The bacterial damage-inducible protein DinB presents a site with mixed chemistry. Aromatic and aliphatic side chains form a greasy patch, while nearby histidines and loop arginines offer hydrogen bonds and charge. A binder has to cover the nonpolar surface without leaving buried polar groups short of partners.

Target sequence: MTPEQATFLATQFADLMTREARTTAKVLRAVPDSGRDYRPDPRSRSAWELATHIAQSDVWFLDCIIAGAFASDGAKGKALLDSFATIADVVAFHEREVPARLAAVRAMSGEALAASVSFFGMIEAPNATYLGLANNHGIHHRGQLAAYLRAMGSTVPALYGESADEKM

Starting minibinder, 66 residues: RKNLIEFLKWFFDSFEGEEKSDEEIEEIIDKYGLDKTSKAEIFFKLIDNAYYEGDPYEILEKIFKR

In silico complex, binder last:
């Protein structure tokens, strides 16, 4: 992948992910604090666990891409998750930190975006391509959370315009 | 080996929400023969199926048992 191709790809993903972050914030904001312990079954995450994971992981992926390296910091991750007291805290964090990281991605050199980056030594790929993995992961967990909201008796927020409940 | 352990710790935390010890991950590697499978195969099979199954143990049983 050339630096120019990587810059084009990263610009497309940053534009997409800027729009996706607004949708993610809508879903997060729809979680009532009184319903945060809801789970569809005993093995699934609670609504709270999903909401905090979405916020932490969206930022974590972007930080790794900006750094050009994927590494876990379990203590830092746990500290962030433990810092959230309410859904409003989670939404405020996501609405502040994700756009800040997307701006940093837009400012990265084509060389840094084209560089081959290892994902925990399991694969190596051009750095810019990991924006796709980050977006897929965030949308996946957001979809899980949206399904929880429907089960909790909440109206599913309009994710891409009108609510899916109104169109299904 | 170390990379495989680090990846699996991330995977279980990310998709299951469980913080696994190195020892627990070593037991999983041995049980499912993951040290005998290419790292790319492990990565893509776990990641692709995680969006589908959502439970790392079900993925391991279905894909890697034997």
């Amino acid at each position: 992948m050339t630096p120019e191709q990587a810059t084009f790809l990263a610009t497309q993903f940053a534009d997409l992910m800027t729009r996706e972050a607004r949708t993610t914030a809508k879903v997060l904001r729809a979680v009532p604090d009184s319903g945060r312990d809801y789970r569809p079954d005993p093995r699934s995450r609670s609504a709270w666990e999903l909401a905090t994971h979405i916020a932490q992981s969206d930022v974590w992926f972007l930080d790794c891409i900006i750094a050009g390296a994927f590494a876990s910091d379990g203590a830092k991750g746990k500290a962030l998750l433990d810092s959230f007291a309410t859904i409003a805290d989670v939404v405020a964090f996501h609405e502040r930190e994700v756009p800040a990281r997307l701006a940093a991605v837009r400012a990265m050199s084509g060389e840094a975006l084209a560089a081959s980056v290892s994902f925990f030594g399991m694969i190596e790929a051009p750095n810019a391509t990991y924006l796709g993995l980050a977006n897929n992961h965030g949308i996946h967990h957001r979809g899980q959370l949206a399904a929880y909201l429907r089960a909790m008796g909440s109206t599913v927020p309009a994710l891409y315009g009108e609510s899916a409940d109104e169109k299904m | 080996r170390k990379n495989l352990i680090e990846f699996l710790k991330w995977f279980f935390d990310s998709f299951e929400g469980e913080e696994k010890s190195d020892e627990e991950i070593e037991e999983i590697i041995d049980k499912y023969g993951l040290d005998k499978t290419s790292k790319a195969e492990i990565f893509f099979k776990l990641i692709d199926n995680a969006y589908y199954e959502g439970d790392p143990y079900e993925i391991l049983e279905k894909i890697f048992k034997r």

Every structure and binding outcome described here comes from computational prediction, and none has been measured. Substitutions always refer to the binder. Each design is made from, and compared with, the parent sequence, meaning the best one so far.

## Design 1: p.Tyr51Leu

Binder Tyr51 sits in a loop and rests against target Asn136, His137 and His140. With leucine there, computed binding is about the same, and the parent sequence stays. Leu51 retains only His140, and the salt bridge from binder Asp55 to target Arg43 also disappears, suggesting that neither the ring nor that bridge is essential.

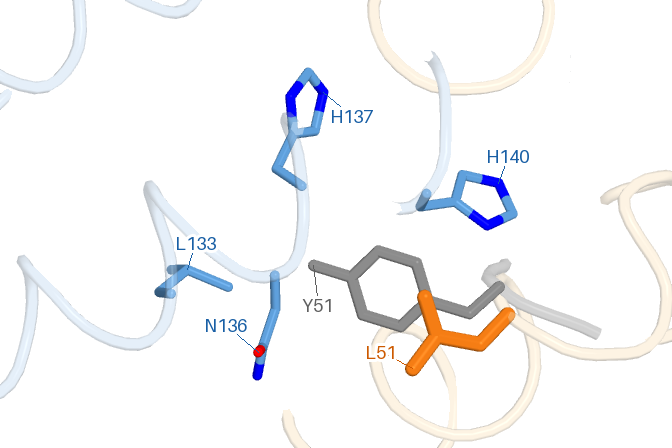
Substitution p.Tyr51Leu near target Leu133, Asn136, His137 and His140, with the old side chain gray, the new one orange and target residues blue. Here and below, any dashes link polar atoms that lie close in one sampled model; only those that persist from model to model count as bonds in the text.

## Design 2: p.Gly17Gln and p.Ala40Tyr

Binder Gly17, in a loop, grazes target Arg45, while Ala40 in binder helix 3 brushes target Met122 and Ile123. The pair is predicted to diminish binding. Both new side chains make only glancing contact. Binder Ser14 loses hydrogen bonds to target His53 and His137, and the binder's Asp55 salt bridge goes. Added bulk may shift the binder, though neither substitution is isolated.

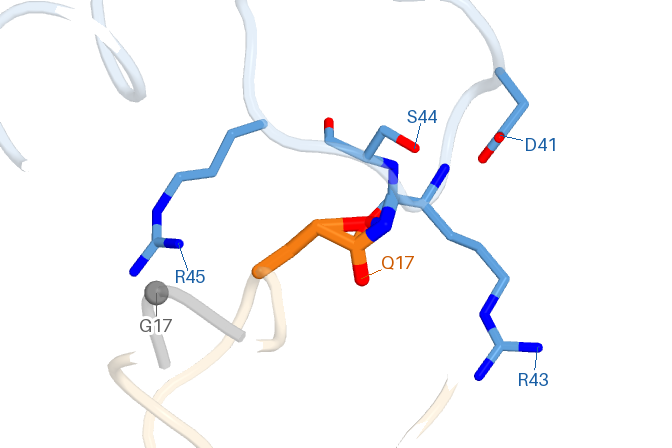
Substitution p.Gly17Gln beside target Asp41, Arg43, Ser44 and Arg45.

## Design 3: p.Ser14Asp and p.Tyr51Phe

Ser14, in binder helix 1, forms backbone hydrogen bonds with target Arg45 and His53 and also bonds to His137, which binder Tyr51 touches too. Computed binding holds level, and neither substitution is kept. Asp14 adds hydrogen bonding and packing at these histidines, and Phe51 additionally reaches target Leu133. The cost of burying a carboxylate may offset the added contacts.

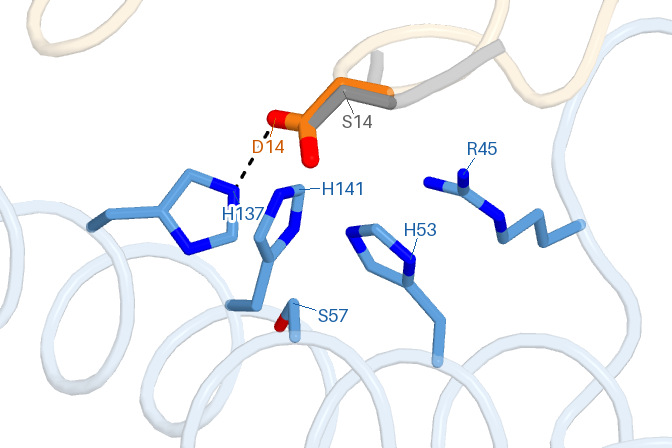
Substitution p.Ser14Asp among target Arg45, His53, His137 and His141.

## Design 4: p.Glu58Lys

Glu58, in binder helix 4, has no lasting contact with DinB. Reversing its charge leaves predicted binding essentially unchanged, so the parent sequence stands. Lys58 finds no partner either, and probably lies too far from the interface to matter.

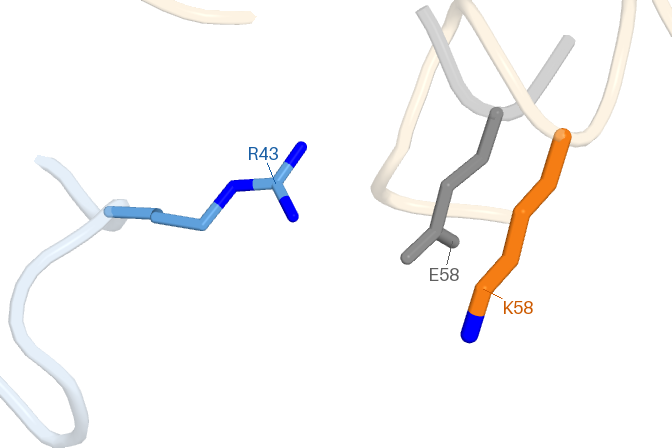
Substitution p.Glu58Lys shown with target Arg43.

## Design 5: p.Ala40Trp

Binder Ala40 only skims target Met122 and Ile123. Computed binding goes down with tryptophan, even though the indole settles against Ile123. Together with design 2, this suggests that a large ring here disturbs the seating of helix 3.

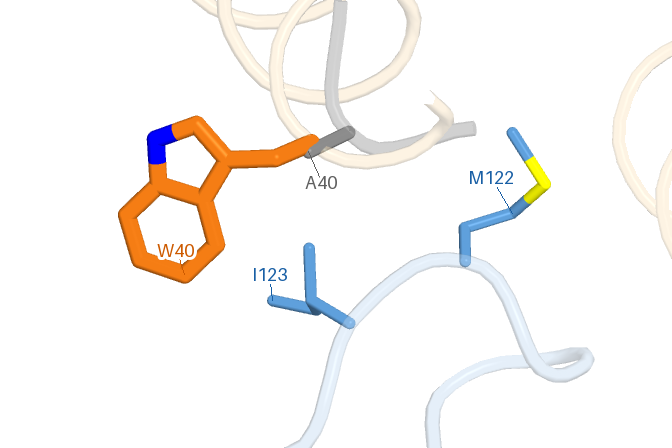
Substitution p.Ala40Trp beside target Met122 and Ile123.

## Design 6: p.Phe7Ile and p.Trp10Met

In binder helix 1, Phe7 lies against target Phe119, Phe120 and Met122, and Trp10 against target Trp60, Phe61, Phe119 and Phe120. Replacing both is predicted to diminish binding greatly. The binder can no longer be placed reliably, so its new contacts are unknown. Lost aromatic packing is a likely cause, but this design cannot divide the blame.

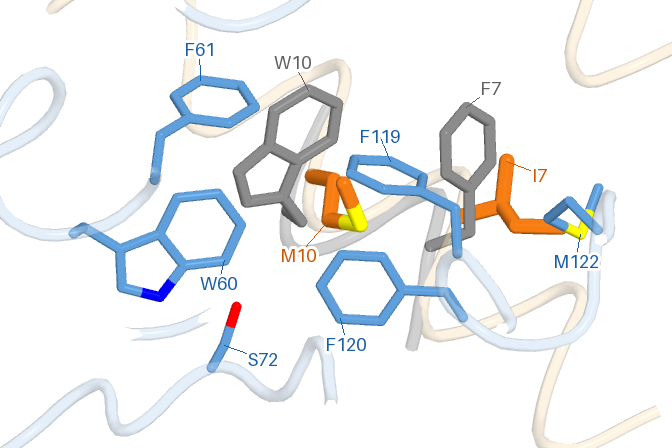
Substitutions p.Phe7Ile and p.Trp10Met, laid onto the parent pose, with target Trp60, Phe61, Phe119, Phe120 and Met122.

## Design 7: p.Phe15Arg

Binder Phe15, in helix 1, leans on target His137 and His140. Arginine sends computed binding down. It makes only faint contact with target Arg45 and His140, and binder Ser14 loses its backbone hydrogen bond to target His53. A neutral ring seems to suit these histidines better than a flexible cation close to a target arginine.

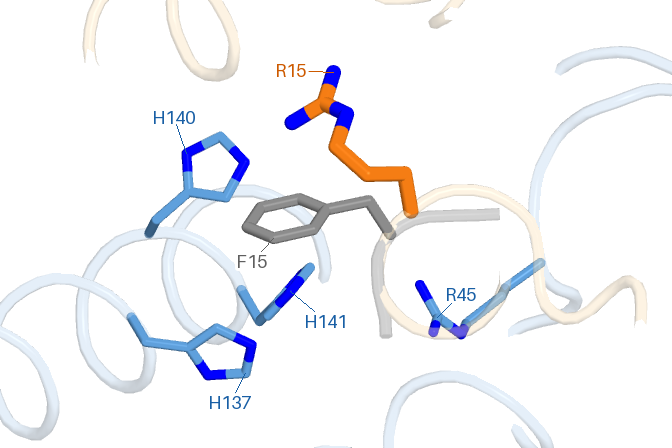
Substitution p.Phe15Arg near target Arg45, His137, His140 and His141.

## Design 8: p.Asn3Trp

Near the start of binder helix 1, Asn3 sits against the target loop at Phe120 and Gly121. With tryptophan, computed binding goes down sharply. No dependable bound arrangement emerges, perhaps because an indole is too large to fit so close to the loop backbone.

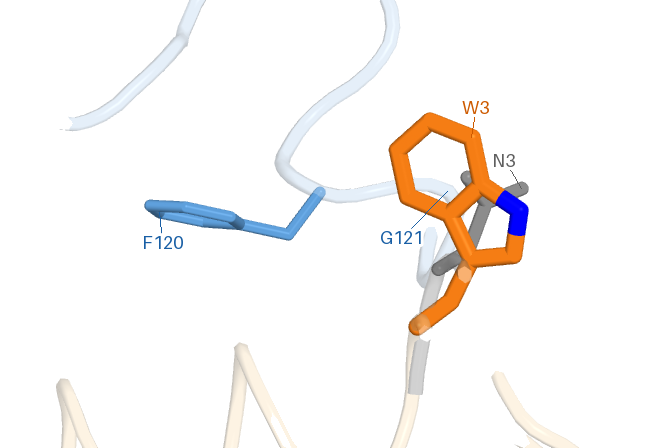
Substitution p.Asn3Trp beside target Phe120 and Gly121.

## Design 9: p.Asn3Tyr

The same binder asparagine, touching target Phe120 and Gly121, becomes tyrosine. This is predicted to diminish binding. Tyr3 keeps the same neighbors, so the contacts alone do not explain the loss. Crowding would fit, since tyrosine is smaller than tryptophan and costs less.

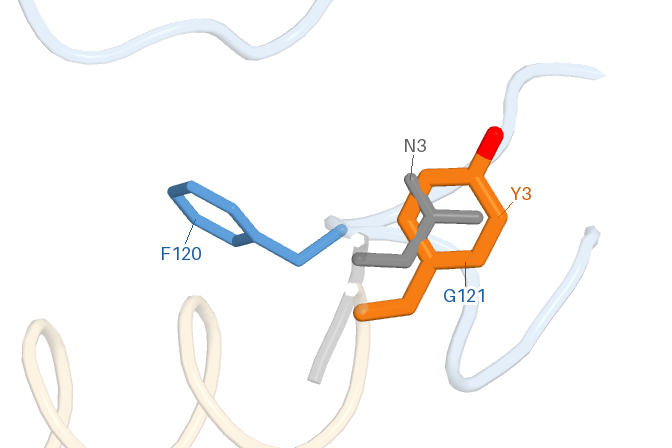
Substitution p.Asn3Tyr beside target Phe120 and Gly121.

## Design 10: p.Trp10Met

Binder Trp10, which spans target Trp60, Phe61, Phe119 and Phe120, now changes alone. Computed binding goes down steeply, and the binder's placement becomes uncertain. Methionine is hydrophobic, but presumably cannot fill this aromatic pocket as a broad, rigid indole does. This substitution could by itself account for design 6, leaving the importance of binder Phe7 unresolved.

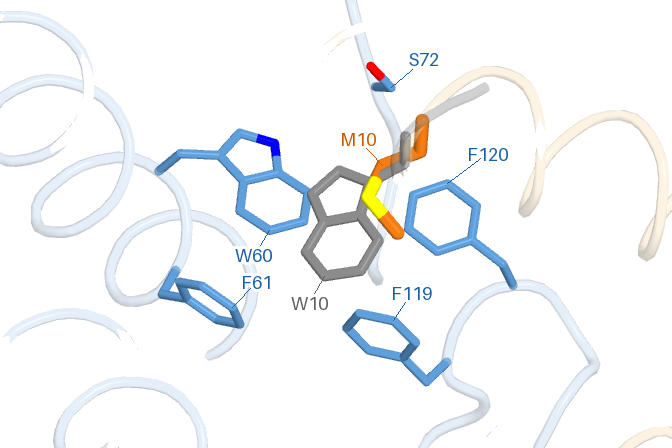
Substitution p.Trp10Met among target Trp60, Phe61, Ser72, Phe119 and Phe120.

## Design 11: p.Phe43Met

Phe43, in binder helix 3, nestles against target Phe119, Met122 and Ile123. Methionine is predicted to diminish binding severely. The model offers no trustworthy geometry for reading new contacts, but a thin, flexible chain may cover this patch less well than a flat ring.

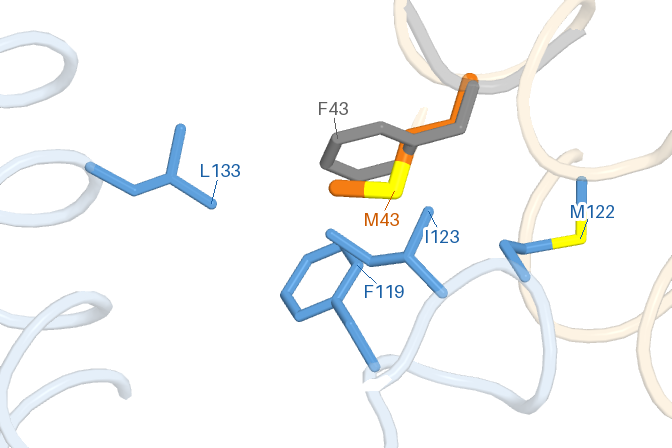
Substitution p.Phe43Met near target Phe119, Met122, Ile123 and Leu133.

## Design 12: p.Phe43Asn and p.Ile47Trp

Binder Phe43 covers target Phe119, Met122 and Ile123, while binder Ile47, a helical turn along, just reaches target Leu133. Computed binding goes down by a large margin.

Trp47 contacts target Phe119, Ile123 and Leu133, and binder Asn43 and Lys39 hydrogen-bond to the target backbone at Met122 and Gly121, respectively. Binder Phe44 loses target Ile123. Neither substitution is isolated, but a nearby ring and new polar bonds apparently cannot replace Phe43.

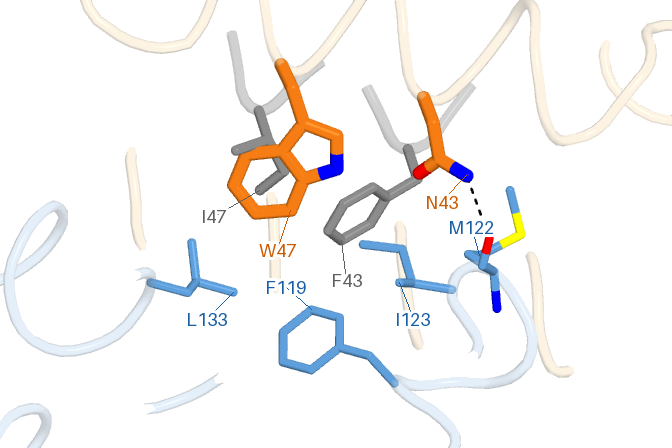
Substitutions p.Phe43Asn and p.Ile47Trp with target Phe119, Met122, Ile123 and Leu133.

## Design 13: p.Asn3Ser

Serine replaces binder Asn3 next to target Phe120 and Gly121. Predicted binding hardly moves, and the parent sequence is retained. Ser3 touches only Gly121. Across the variants here, staying small appears to matter more than reaching Phe120.

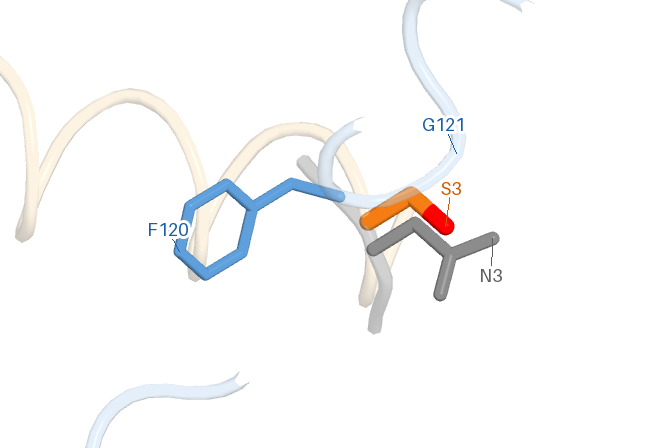
Substitution p.Asn3Ser beside target Phe120 and Gly121.

## Design 14: p.Phe43Ile

Isoleucine takes the place of binder Phe43 over target Phe119, Met122 and Ile123. The substitution is predicted to diminish binding greatly, and the complex has no well-defined arrangement. Since branched and flexible nonpolar replacements both fare badly, the ring's size and shape probably matter beyond simple hydrophobicity.

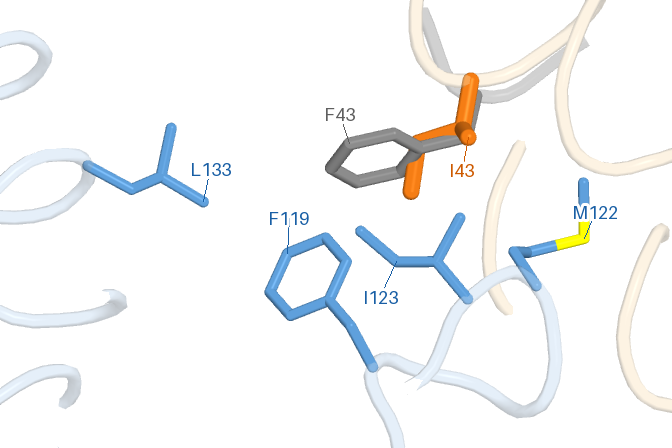
Substitution p.Phe43Ile near target Phe119, Met122, Ile123 and Leu133.

## Design 15: p.Asp13Tyr and p.Ile63Leu

Asp13, in binder helix 1, makes a backbone hydrogen bond to target Arg45, whereas Ile63 in binder helix 4 has no persistent target contact. Computed binding goes up, and this design becomes the parent sequence.

Tyr13 keeps the backbone bond, and Leu63 stays off the interface, so their contacts do not explain the gain. Binder Ser14 now also has a backbone hydrogen bond to target His141, which may reflect better seating of helix 1. Neither substitution can be credited alone.

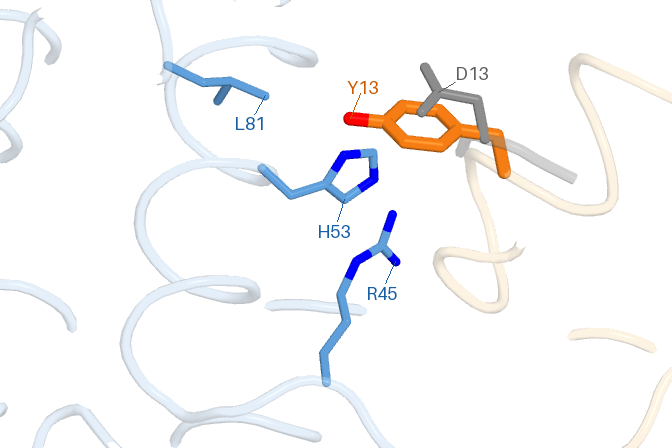
Substitution p.Asp13Tyr near target Arg45, His53 and Leu81.

## Design 16: p.Ser14Asp

In the new parent sequence, binder Ser14 hydrogen-bonds with target Arg45, His53, His137 and His141. Aspartate alone is predicted to diminish binding and is not kept. Asp14 makes the same contacts as in design 3, without the bond to His141. The earlier parent had no such bond to lose, which may explain the different outcomes, although p.Tyr51Phe could also have masked a cost there.

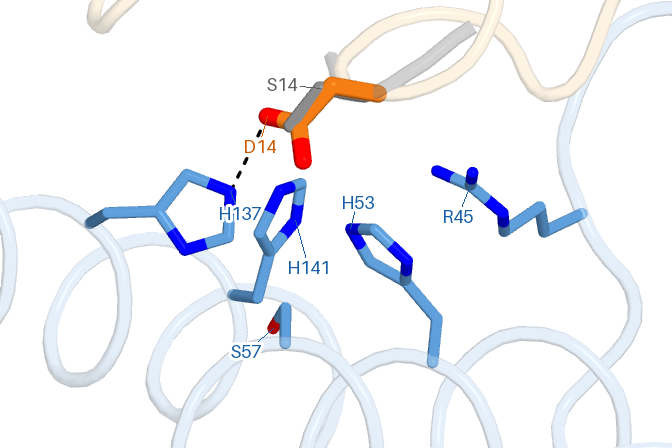
Substitution p.Ser14Asp among target Arg45, His53, Ser57, His137 and His141.

## Design 17: p.Gly17Glu and p.Asp55Ile

In the binder's loops, Gly17 lightly touches target Arg45, and Asp55 forms a salt bridge with target Arg43. With both replaced, computed binding goes down sharply.

Glu17 pairs with Arg45 but also approaches the negative charge of target Glu49. Ile55 scarcely reaches Arg43, while binder Phe15 gains contact with target His141. Repulsion, lost glycine flexibility and the missing Asp55 bridge could all contribute, though design 1 loses that bridge without evident cost.

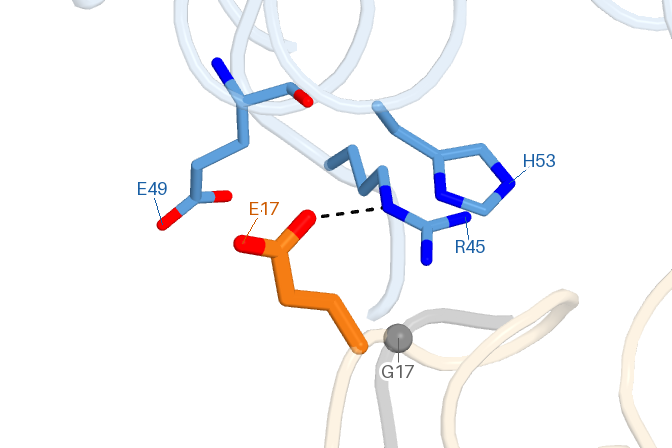
Substitution p.Gly17Glu near target Arg45, Glu49 and His53.

## Design 18: p.Glu16Gln and p.Glu18Arg

Binder Glu16, at the end of helix 1, grazes target Arg45, and binder Glu18 in the following loop has no stable target partner. Computed binding stays about level, so neither substitution is carried forward. Gln16 loses its faint contact, and Arg18 comes near the like-charged target Arg43. Solvent may screen that repulsion at this edge.

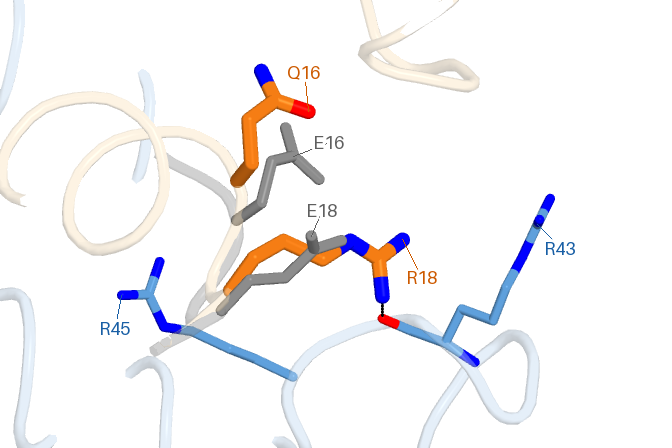
Substitutions p.Glu16Gln and p.Glu18Arg with target Arg43 and Arg45.

## Design 19: p.Glu16Trp

Binder Glu16, in marginal contact with target Arg45, becomes tryptophan. The substitution is predicted to boost binding and joins the parent sequence. Trp16 only brushes target Arg43 and Arg45, so the contacts explain little. An indole can interact favorably with arginine, and design 18 hints that removing the charge is not enough, but this remains an inference.

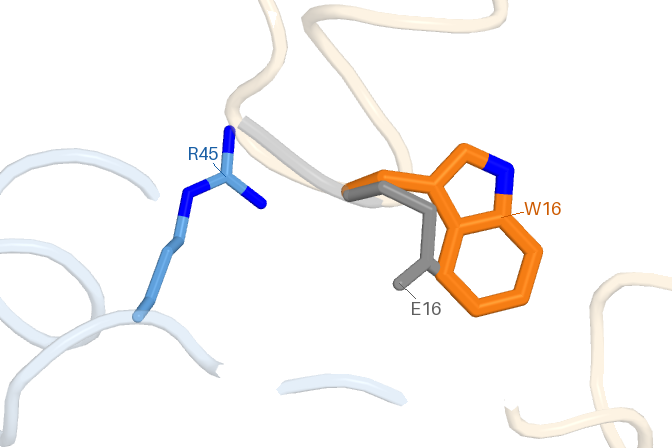
Substitution p.Glu16Trp beside target Arg45.

## The resulting binder and what the site favors

Design 19 is the best overall, carrying p.Asp13Tyr, p.Glu16Trp and p.Ile63Leu. Its computed binding is far above that of the starting sequence, and its interface is modelled with confidence.

Final sequence: RKNLIEFLKWFFYSFWGEEKSDEEIEEIIDKYGLDKTSKAEIFFKLIDNAYYEGDPYEILEKLFKR

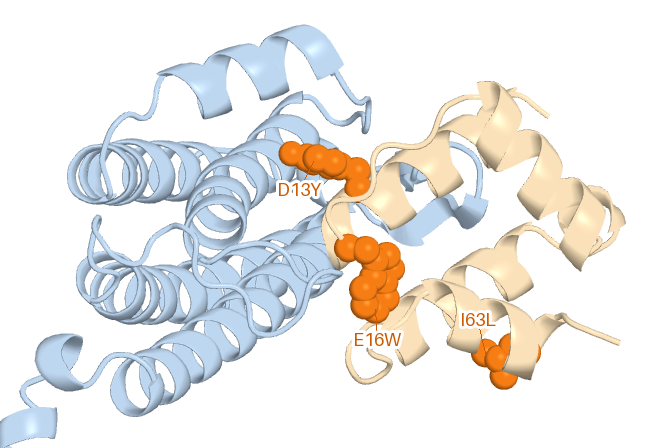
The whole final complex, with the target pale blue, the binder pale orange and the side chains from p.Asp13Tyr, p.Glu16Trp and p.Ile63Leu as orange spheres.

The predictions favor aromatic anchors on DinB's greasy patch: binder Trp10 against target Trp60, Phe61, Phe119 and Phe120, and binder Phe43 against target Phe119, Met122 and Ile123. Binder Leu4, Phe7, Lys39, Ile42 and Phe44 surround them, though none is tested alone. At the target histidines, the preferred binder residues are a small, neutral Ser14 for hydrogen bonding and Phe15 for packing.

Near the target's arginine loop, the predictions favor tryptophan at binder position 16, and Tyr13 when introduced together with Leu63. Binder Gly17 and Asp55 are safest retained, although the evidence comes only from paired substitutions. Binder positions 51 and 58 tolerate the changes tried.

The predictions argue against bulky rings at binder positions 3 and 40, nonaromatic replacements at 10 and 43, arginine at 15 and, in the improved background, aspartate at 14. Extra contacts alone are a poor guide here, since several designs gain them while computed binding stays level or goes down.